The target was an aminotransferase class I/classII large domain-containing protein from Cyanophyceae.

Target sequence: MSQRVTIAVPDELFERLQPVKQHFNISAVCQEALEMAVITQELKIQATETTNLVERLRAEKTVLLHKVQQEGFELGIRSSSSLSYKDFRHFERVNPVAAHLDEDVLDHLWGFLDFKNYPQQARLHDPDFAHLLEVDSQSRIVFAQGWVDGVLSVWQTLKNQVDSDQ

Starting minibinder sequence: MEVLEIELQKKNPYMTVYVVRIKEDDGTEAAVFVFVDEDGKVRAYDTTNKEVTAYKDGDDVIVAFPSGDEVRIEQ

Here is the predicted structure of the unmutated complex.
């Protein structure tokens, strides 16, 4: 069950949205932004008030996993230039929110990650993310989901030009 | 170089992501993904493998291309 929230959109933005809105889920974009803003505020409130430890740790975990997913997203964008046309076409069919990812996705992702030596060009912002990826399967899943999302974001900027006649 | 579009792709308290769509002098279209983290650090990645740099100038973000061209993203 969900509640509706209405926002005012400046006329210029509204006009720009109309021709492209079929390419993304406006509700999902707004929900992600609101969720992260709310969680951040809740953590600030918890830091200044007595709160349930379980609730605080759950909120901290949610923020951490979202940051891990964003790190995967950035790596996906950075590493996408090494992918073939066949890879992009394959990844279009992958469900990035699935609990487990396609074996070809995992093979490509782990090829860019050196579990012993993280690639310099894919360096993570926070060294703690590298540790999390070594020890936590949920972190690896959301990182891979982010990676696919990043690759597909790049593909969306290239696809029409690649597939057009010369 | 022509700037075709600057899009705010993601915005949350930790990260803001812009996509700058450009048209090169040879007609090639490309995109630059620009990340601004919560500390104000900026990173940029060009989909055509060209080296780009990005940095803040006050509240704005500048994307600098090897050609010497610059794109200003106003926040």
């Amino acid at each position: 069950m969900s509640q509706r929230v209405t926002i005012a959109v400046p006329d210029e933005l509204f006009e720009r949205l109309q021709p492209v809105k079929q390419h993304f889920n406006i509700s999902a974009v707004c929900q992600e932004a609101l969720e992260m803003a709310v969680i951040t505020q809740e953590l600030k409130i918890q830091a200044t008030e007595t709160t349930n430890l379980v609730e605080r740790l759950r909120a901290e975990k949610t923020v951490l996993l979202h940051k891990v997913q964003q790190e995967g997203f950035e790596l996906g964008i950075r590493s996408s230039s090494s992918l073939s046309y066949k890879d992009f076409r394959h990844f279009e069919r992958v469900n990035p929110v699935a609990a487990h990812l396609d074996e070809d996705v995992l093979d490509h992702l782990w090829g860019f990650l050196d579990f012993k030596n993280y690639p310099q060009q894919a360096r993570l912002h926070d060294p703690d993310f590298a540790h999390l990826l070594e020890v936590d399967s949920q972190s690896r899943i959301v990182f891979a989901q982010g990676w696919v999302d990043g690759v597909l974001s790049v593909w969306q900027t290239l696809k029409n030009q690649v597939d057009s006649d010369q | 170089m022509e700037v075709l579009e600057i899009e705010l792709q993601k915005k949350n308290p930790y990260m803001t992501v812009y996509v700058v769509r450009i048209k090169e002098d040879d007609g090639t279209e490309a995109a630059v993904f620009v990340f601004v983290d919560e500390d104000g650090k900026v990173r940029a990645y060009d989909t055509t493998n060209k080296e780009v740099t990005a940095y803040k100038d006050g509240d704005d973000v500048i994307v600098a291309f090897p050609s010497g061209d610059e794109v200003r993203i106003e926040q």

All structures and outcomes here were computed by a structure prediction model and judged by its interface score, with nothing measured in an assay.

The first mutant was Asn12→Tyr/Glu29→Asp. Binder Asn12, on strand 1, had rested against target Met36, and Glu29, on strand 3, had made a backbone hydrogen bond to target Gln161. Predicted binding was stronger, and the mutant became the parent sequence. Tyr12 lay against target Gln69, Gln70 and Phe73 and hydrogen-bonded to Asp149, while binder Tyr14 gained a backbone hydrogen bond to target Gln70. Asp29 merely preserved the old contacts, so the tyrosine, with its broad ring and polar tip, was the likelier contributor, though it was not tested alone.

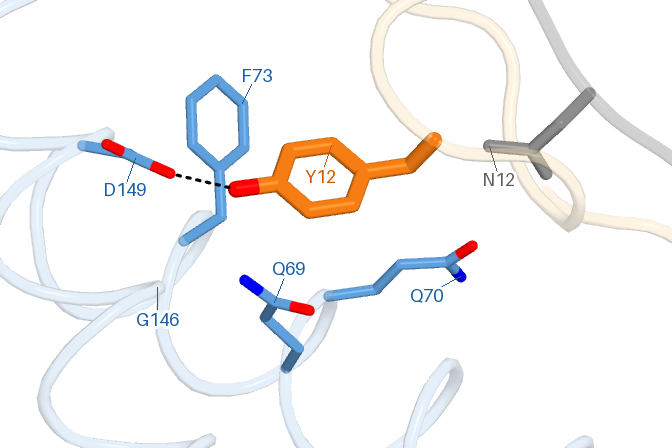
Asn12→Tyr near target Gln69, Gln70, Phe73 and Asp149, with the old binder overlaid on the new pose, the old side chain gray, the new one orange and target residues blue. In every panel, a dashed line is a polar contact in that particular model; the description keeps to bonds found in a majority of the models.

In Tyr14→Glu/Arg21→Ser, the loop tyrosine had lain across target Val63, His66, Lys67 and Gln70, whereas the strand 2 arginine had only grazed Gln156 and Thr157. This mutant was inferior by the score. Glu14 formed a salt bridge with target Lys67, but binder Glu38 lost its own bridge to that lysine, and Ser21 made no lasting contact. Trading one ion pair for another probably could not repay the loss of aromatic packing.

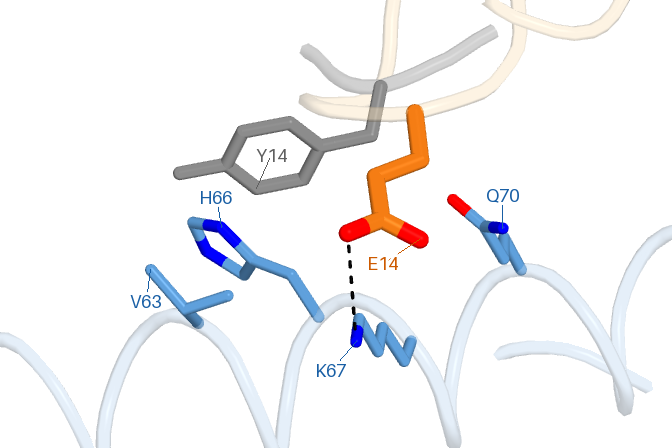
Tyr14→Glu beside target Val63, His66, Lys67 and Gln70.

Arg21→Gln/Ala31→Gly/Phe35→Arg/Arg43→His reached into the middle of the binder's sheet. Besides the light contacts of Arg21, Ala31 had touched target Thr157, Phe35 had covered Phe73, Glu74 and Ile77, and Arg43 had formed a salt bridge with Glu74 and a hydrogen bond with His125. Predicted binding was greatly reduced, and the model could not place the binder reliably. Plausible causes included putting a charge against nonpolar side chains and replacing arginine with a shorter, mostly neutral histidine.

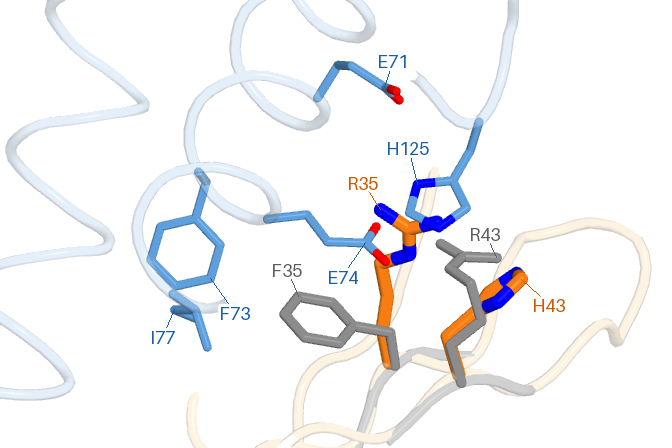
Phe35→Arg and Arg43→His overlaid on the parent pose, near target Phe73, Glu74, Ile77 and His125.

The next mutant was Pro13→Glu/Tyr45→Trp. The loop proline had leaned on target His66, and Tyr45, on strand 4, had contacted Glu74 and Arg78, hydrogen-bonding to the glutamate. It was expected to be a much weaker binder. Trp45 reached target Ile77 and Arg78 but no longer held Glu74, and Glu13 only brushed His66 and Gln70. The missing hydroxyl may have mattered, as may the loss of proline's constraint on the loop.

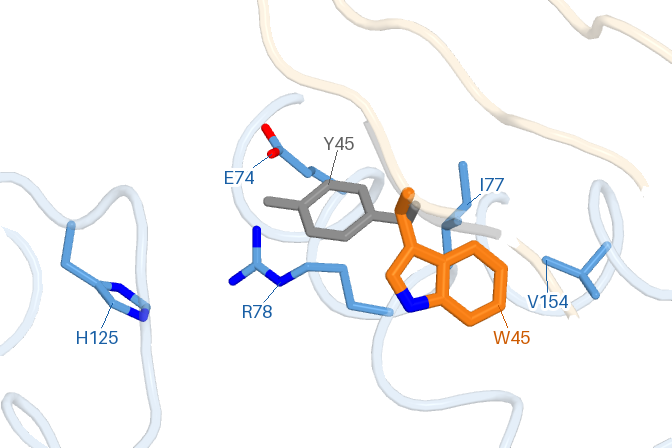
Tyr45→Trp among target Glu74, Ile77, Arg78 and His125.

Tyr12→Asn/Val19→Leu/Arg21→Thr/Asp37→Asn removed the ring that contacted target Gln69, Gln70, Phe73 and Asp149. Binder Val19 and Arg21 had been marginal neighbors of target Thr157, and Asp37 had no stable partner. Predicted binding was far weaker. The binder shifted, Asn12 returned to target Met36, and Tyr14 lost its hydrogen bond to target Gln70, although Leu19 now met Thr157. This reversal of the first mutant's gains supported the idea that Tyr12 helped position the binder.

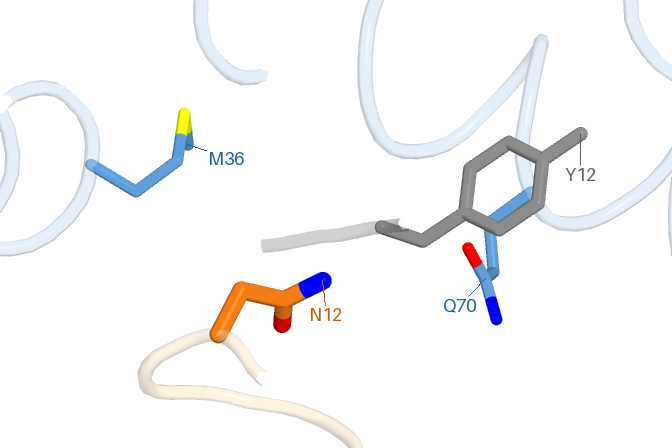
Tyr12→Asn near target Met36 and Gln70, with the old binder overlaid on the new pose.

Tyr12→Thr/Met15→Phe/Glu38→Ser/Arg43→Asp replaced the same tyrosine, a methionine lying on target Gln70, and the residues that formed salt bridges with target Lys67 and Glu74. The mutant was markedly inferior by the score and had no dependable pose. An aspartate at position 43 would be expected to repel target Glu74, but the four mutations could not be weighed separately.

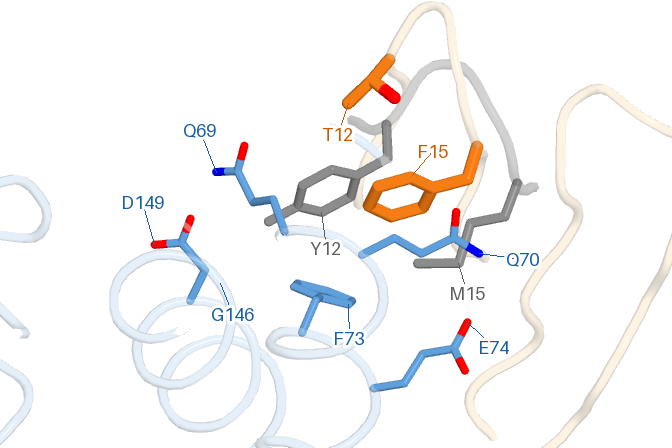
Tyr12→Thr and Met15→Phe near target Gln69, Gln70, Phe73, Glu74 and Asp149.

Glu7→Lys/Gln9→Asn altered strand 1, where Glu7 had no persistent target contact and Gln9 only skimmed target Phe73. Predicted binding was improved, so this became the parent sequence. Lys7 also stayed clear of the target, and Asn9 lightly touched Phe73 and Ser153. Elsewhere, binder Lys10 settled against target Phe73 and Tyr45 hydrogen-bonded to target Ser81, while contacts with Thr157 and Gln161 were lost. The contacts offered no clear explanation for the gain.

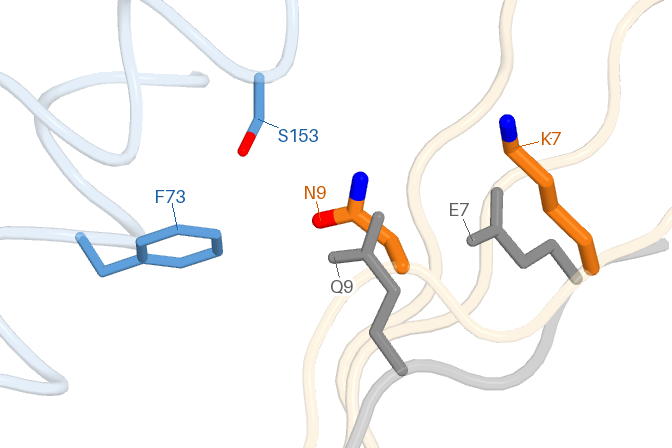
Gln9→Asn and Glu7→Lys, shown with target Phe73 and Ser153.

Tyr12→Leu/Tyr14→Phe/Phe33→Leu/Arg43→Lys changed both tyrosines along the target helix spanning Val63 to Phe73, the phenylalanine covering target Ile77, Ser153 and Val154, and the arginine paired with target Glu74. Predicted binding fell sharply, and no trustworthy pose emerged. Each mutation kept some character of the old residue, which suggested that hydrophobicity and charge were insufficient without suitable shapes and hydrogen-bonding groups.

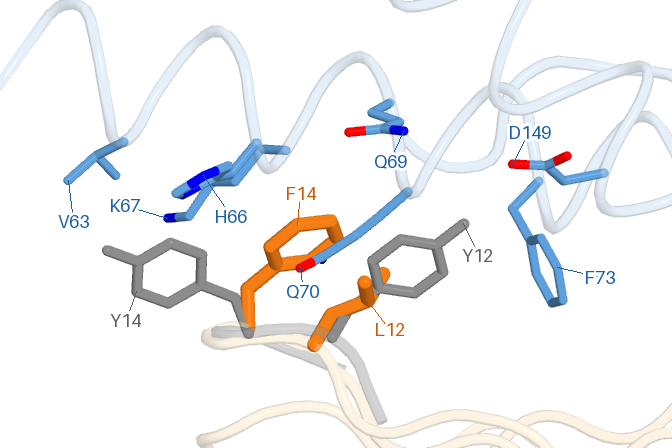
Tyr14→Phe and Tyr12→Leu overlaid on the parent pose, beside target Val63, His66, Lys67, Gln70 and Phe73.

In Phe33→Ile/Asp37→Asn, both on strand 3, the phenylalanine had spanned two target helices at Ile77, Ser153 and Val154, and the aspartate had barely reached His125. The result was expected to be a far weaker binder, and its placement was uncertain. With the rest of this parent unchanged, the smaller isoleucine may have left the space between the helices underfilled, although Asn37 could also have contributed.

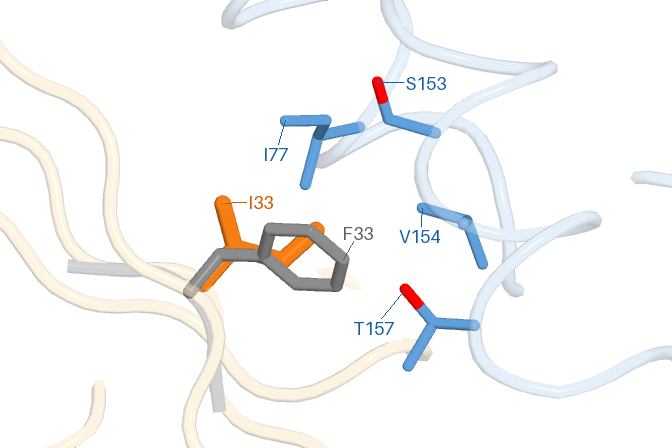
Phe33→Ile overlaid on the parent pose, near target Ile77, Ser153, Val154 and Thr157.

Phe35→Leu/Pro66→Glu combined a mutation at the ring contacting target Glu74 and Ile77 with one in a binder loop that made no regular contact. Predicted binding was weaker. Leu35 retained target Glu74 but lost Ile77, and Glu66 found no partner. Reduced nonpolar contact was a reasonable explanation, though losing the proline might also have loosened its loop.

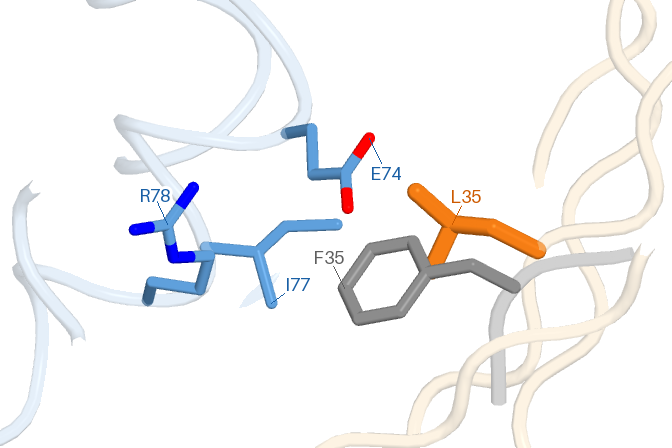
Phe35→Leu beside target Glu74, Ile77 and Arg78.

Ala44→Pro/Asn49→Arg involved residues that had only slight contact with target Arg78 and Ser81, respectively. Predicted binding was essentially unchanged, and the parent sequence was kept. Arg49 hydrogen-bonded to target Ser81, Pro44 remained peripheral, and binder Arg43 lost some packing against target Glu74. A hydrogen bond at the rim probably added little because water competes for such groups.

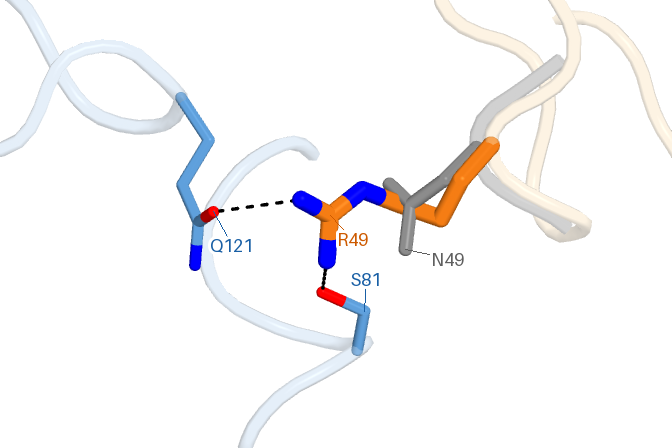
Asn49→Arg near target Ser81 and Gln121.

Asp37→Asn/Asn49→Gly changed two residues on the fringe, next to target His125 and Ser81. By the score, this mutant was inferior to the parent sequence. Asn37 made no consistent contact, and Gly49 just reached target Arg78. Binder Arg21 and Tyr45 lost packing against target Thr157 and Ile77, but other contacts formed, leaving the cause unclear.

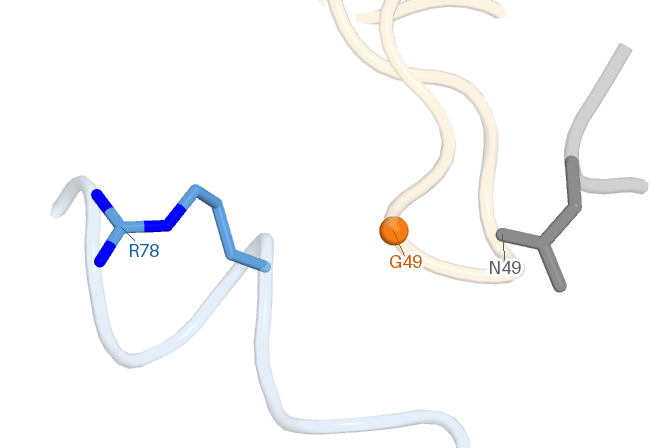
Asn49→Gly near target Arg78, with the old binder overlaid on the new pose.

In Tyr14→Phe/Ala31→Met/Arg43→Lys/Asn49→Thr, the tyrosine had covered target Val63, His66, Lys67 and Gln70, and the arginine had engaged Glu74 and His125. Binder Ala31 and Asn49 had made only glancing contacts. Predicted binding was much reduced. Met31 filled space by target Thr157 and Leu158, and Thr49 lost touch with the target. Phe14 contacted only target His66 and Gln69, while Lys43 kept the salt bridge but not the packing on Glu74 and His125. Arginine's flat guanidinium group may therefore have supplied more than charge.

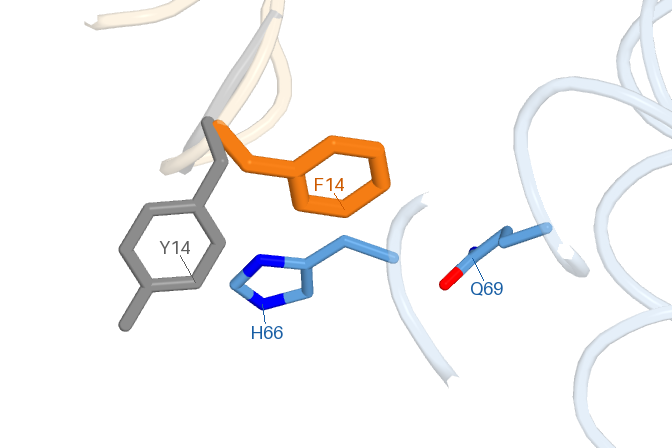
Tyr14→Phe beside target His66 and Gln69, with the old binder overlaid on the new pose.

Lys11→Glu/Phe35→Leu reversed a strand 1 charge that had no stable partner and again replaced the ring on target Glu74 and Ile77. The mutant was expected to be a weaker binder. The pose moved, Glu11 remained unengaged, and Leu35 touched target Phe73 and Glu74 but not Ile77. Two setbacks with different accompanying mutations implied that leucine suited position 35 less well than phenylalanine.

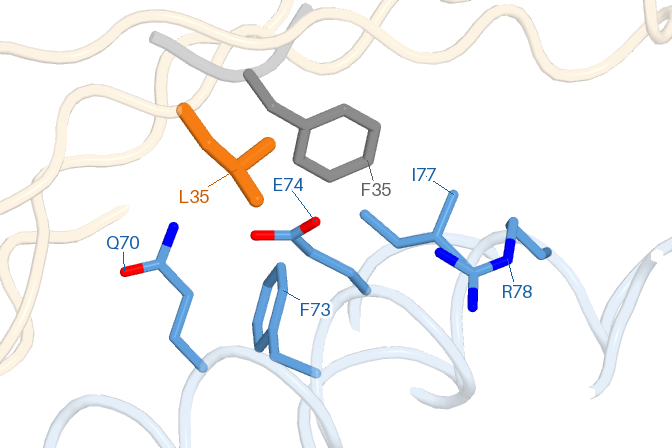
Phe35→Leu among target Phe73, Glu74, Ile77 and Arg78.

Met15→Leu/Phe33→Ile/Asp37→Asn/Asn49→Gly joined three previously tried mutations to one on strand 2. Binder Met15 had rested on target Gln70 and Phe33 on Ile77, Ser153 and Val154, while Asp37 and Asn49 had grazed target His125 and Ser81. Predicted binding was stronger, and the mutant became the parent sequence. In a shifted pose, Leu15 contacted target Gln70 and Phe73, Ile33 retained Ser153 and Val154, Asn37 hydrogen-bonded to Gln70, and Gly49 lay near Ile77 and Arg78. Binder Tyr12 left target Gln69 and Gln70 for Asp149, to which Tyr14 now hydrogen-bonded. The shift may have accommodated mutations that had scored poorly in pairs. Leu15 was the only new ingredient, but it was never isolated and could not be given sole credit.

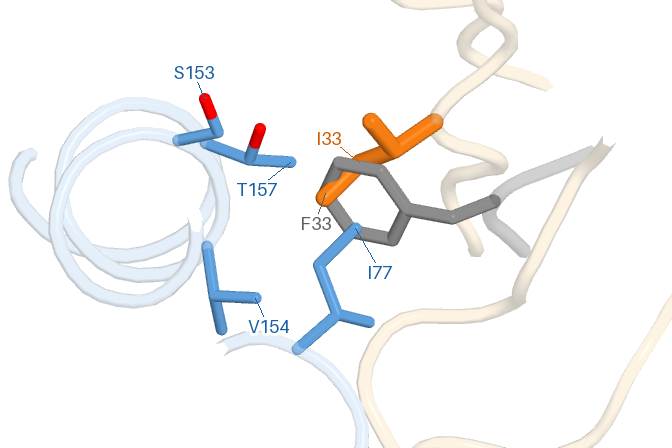
Phe33→Ile near target Ile77, Ser153, Val154 and Thr157.

That mutant was the best overall, with a confidently modelled interface and predicted binding far stronger than at the start. It carried Glu7→Lys/Gln9→Asn/Asn12→Tyr/Met15→Leu/Glu29→Asp/Phe33→Ile/Asp37→Asn/Asn49→Gly.

Final sequence: MEVLEIKLNKKYPYLTVYVVRIKEDDGTDAAVIVFVNEDGKVRAYDTTGKEVTAYKDGDDVIVAFPSGDEVRIEQ

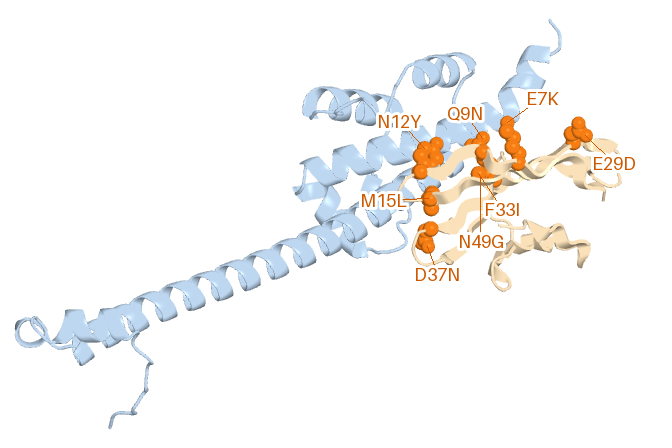
The final complex, with the target pale blue, the binder pale orange and side chains that differ from the start shown as orange spheres.

For this target, the predictions favored a sheet presenting nonpolar side chains to the helices: binder Leu15, Val17 and Phe35 against target Phe73, and Ile33 against target Ser153 and Val154. Around this core they favored tyrosines, which can both pack and hydrogen-bond, at binder positions 12 and 14 near target Asp149 and at 45 against target Glu74, Ile77 and Arg78. They also favored arginine at 43, engaging target Glu74 and His125. In the final pose, binder Asn37, Glu38 and Arg21 added hydrogen bonds to target Gln70, His66 and the Thr157 backbone, respectively.

The predictions argued against replacing those tyrosines or Arg43, even conservatively, and against leucine or a charge at position 35, although all of these were tested alongside other mutations. Extra rim contacts brought no evident benefit by themselves, and isoleucine at 33 and asparagine at 37 were favored only together with Leu15 and Gly49, in the shifted pose.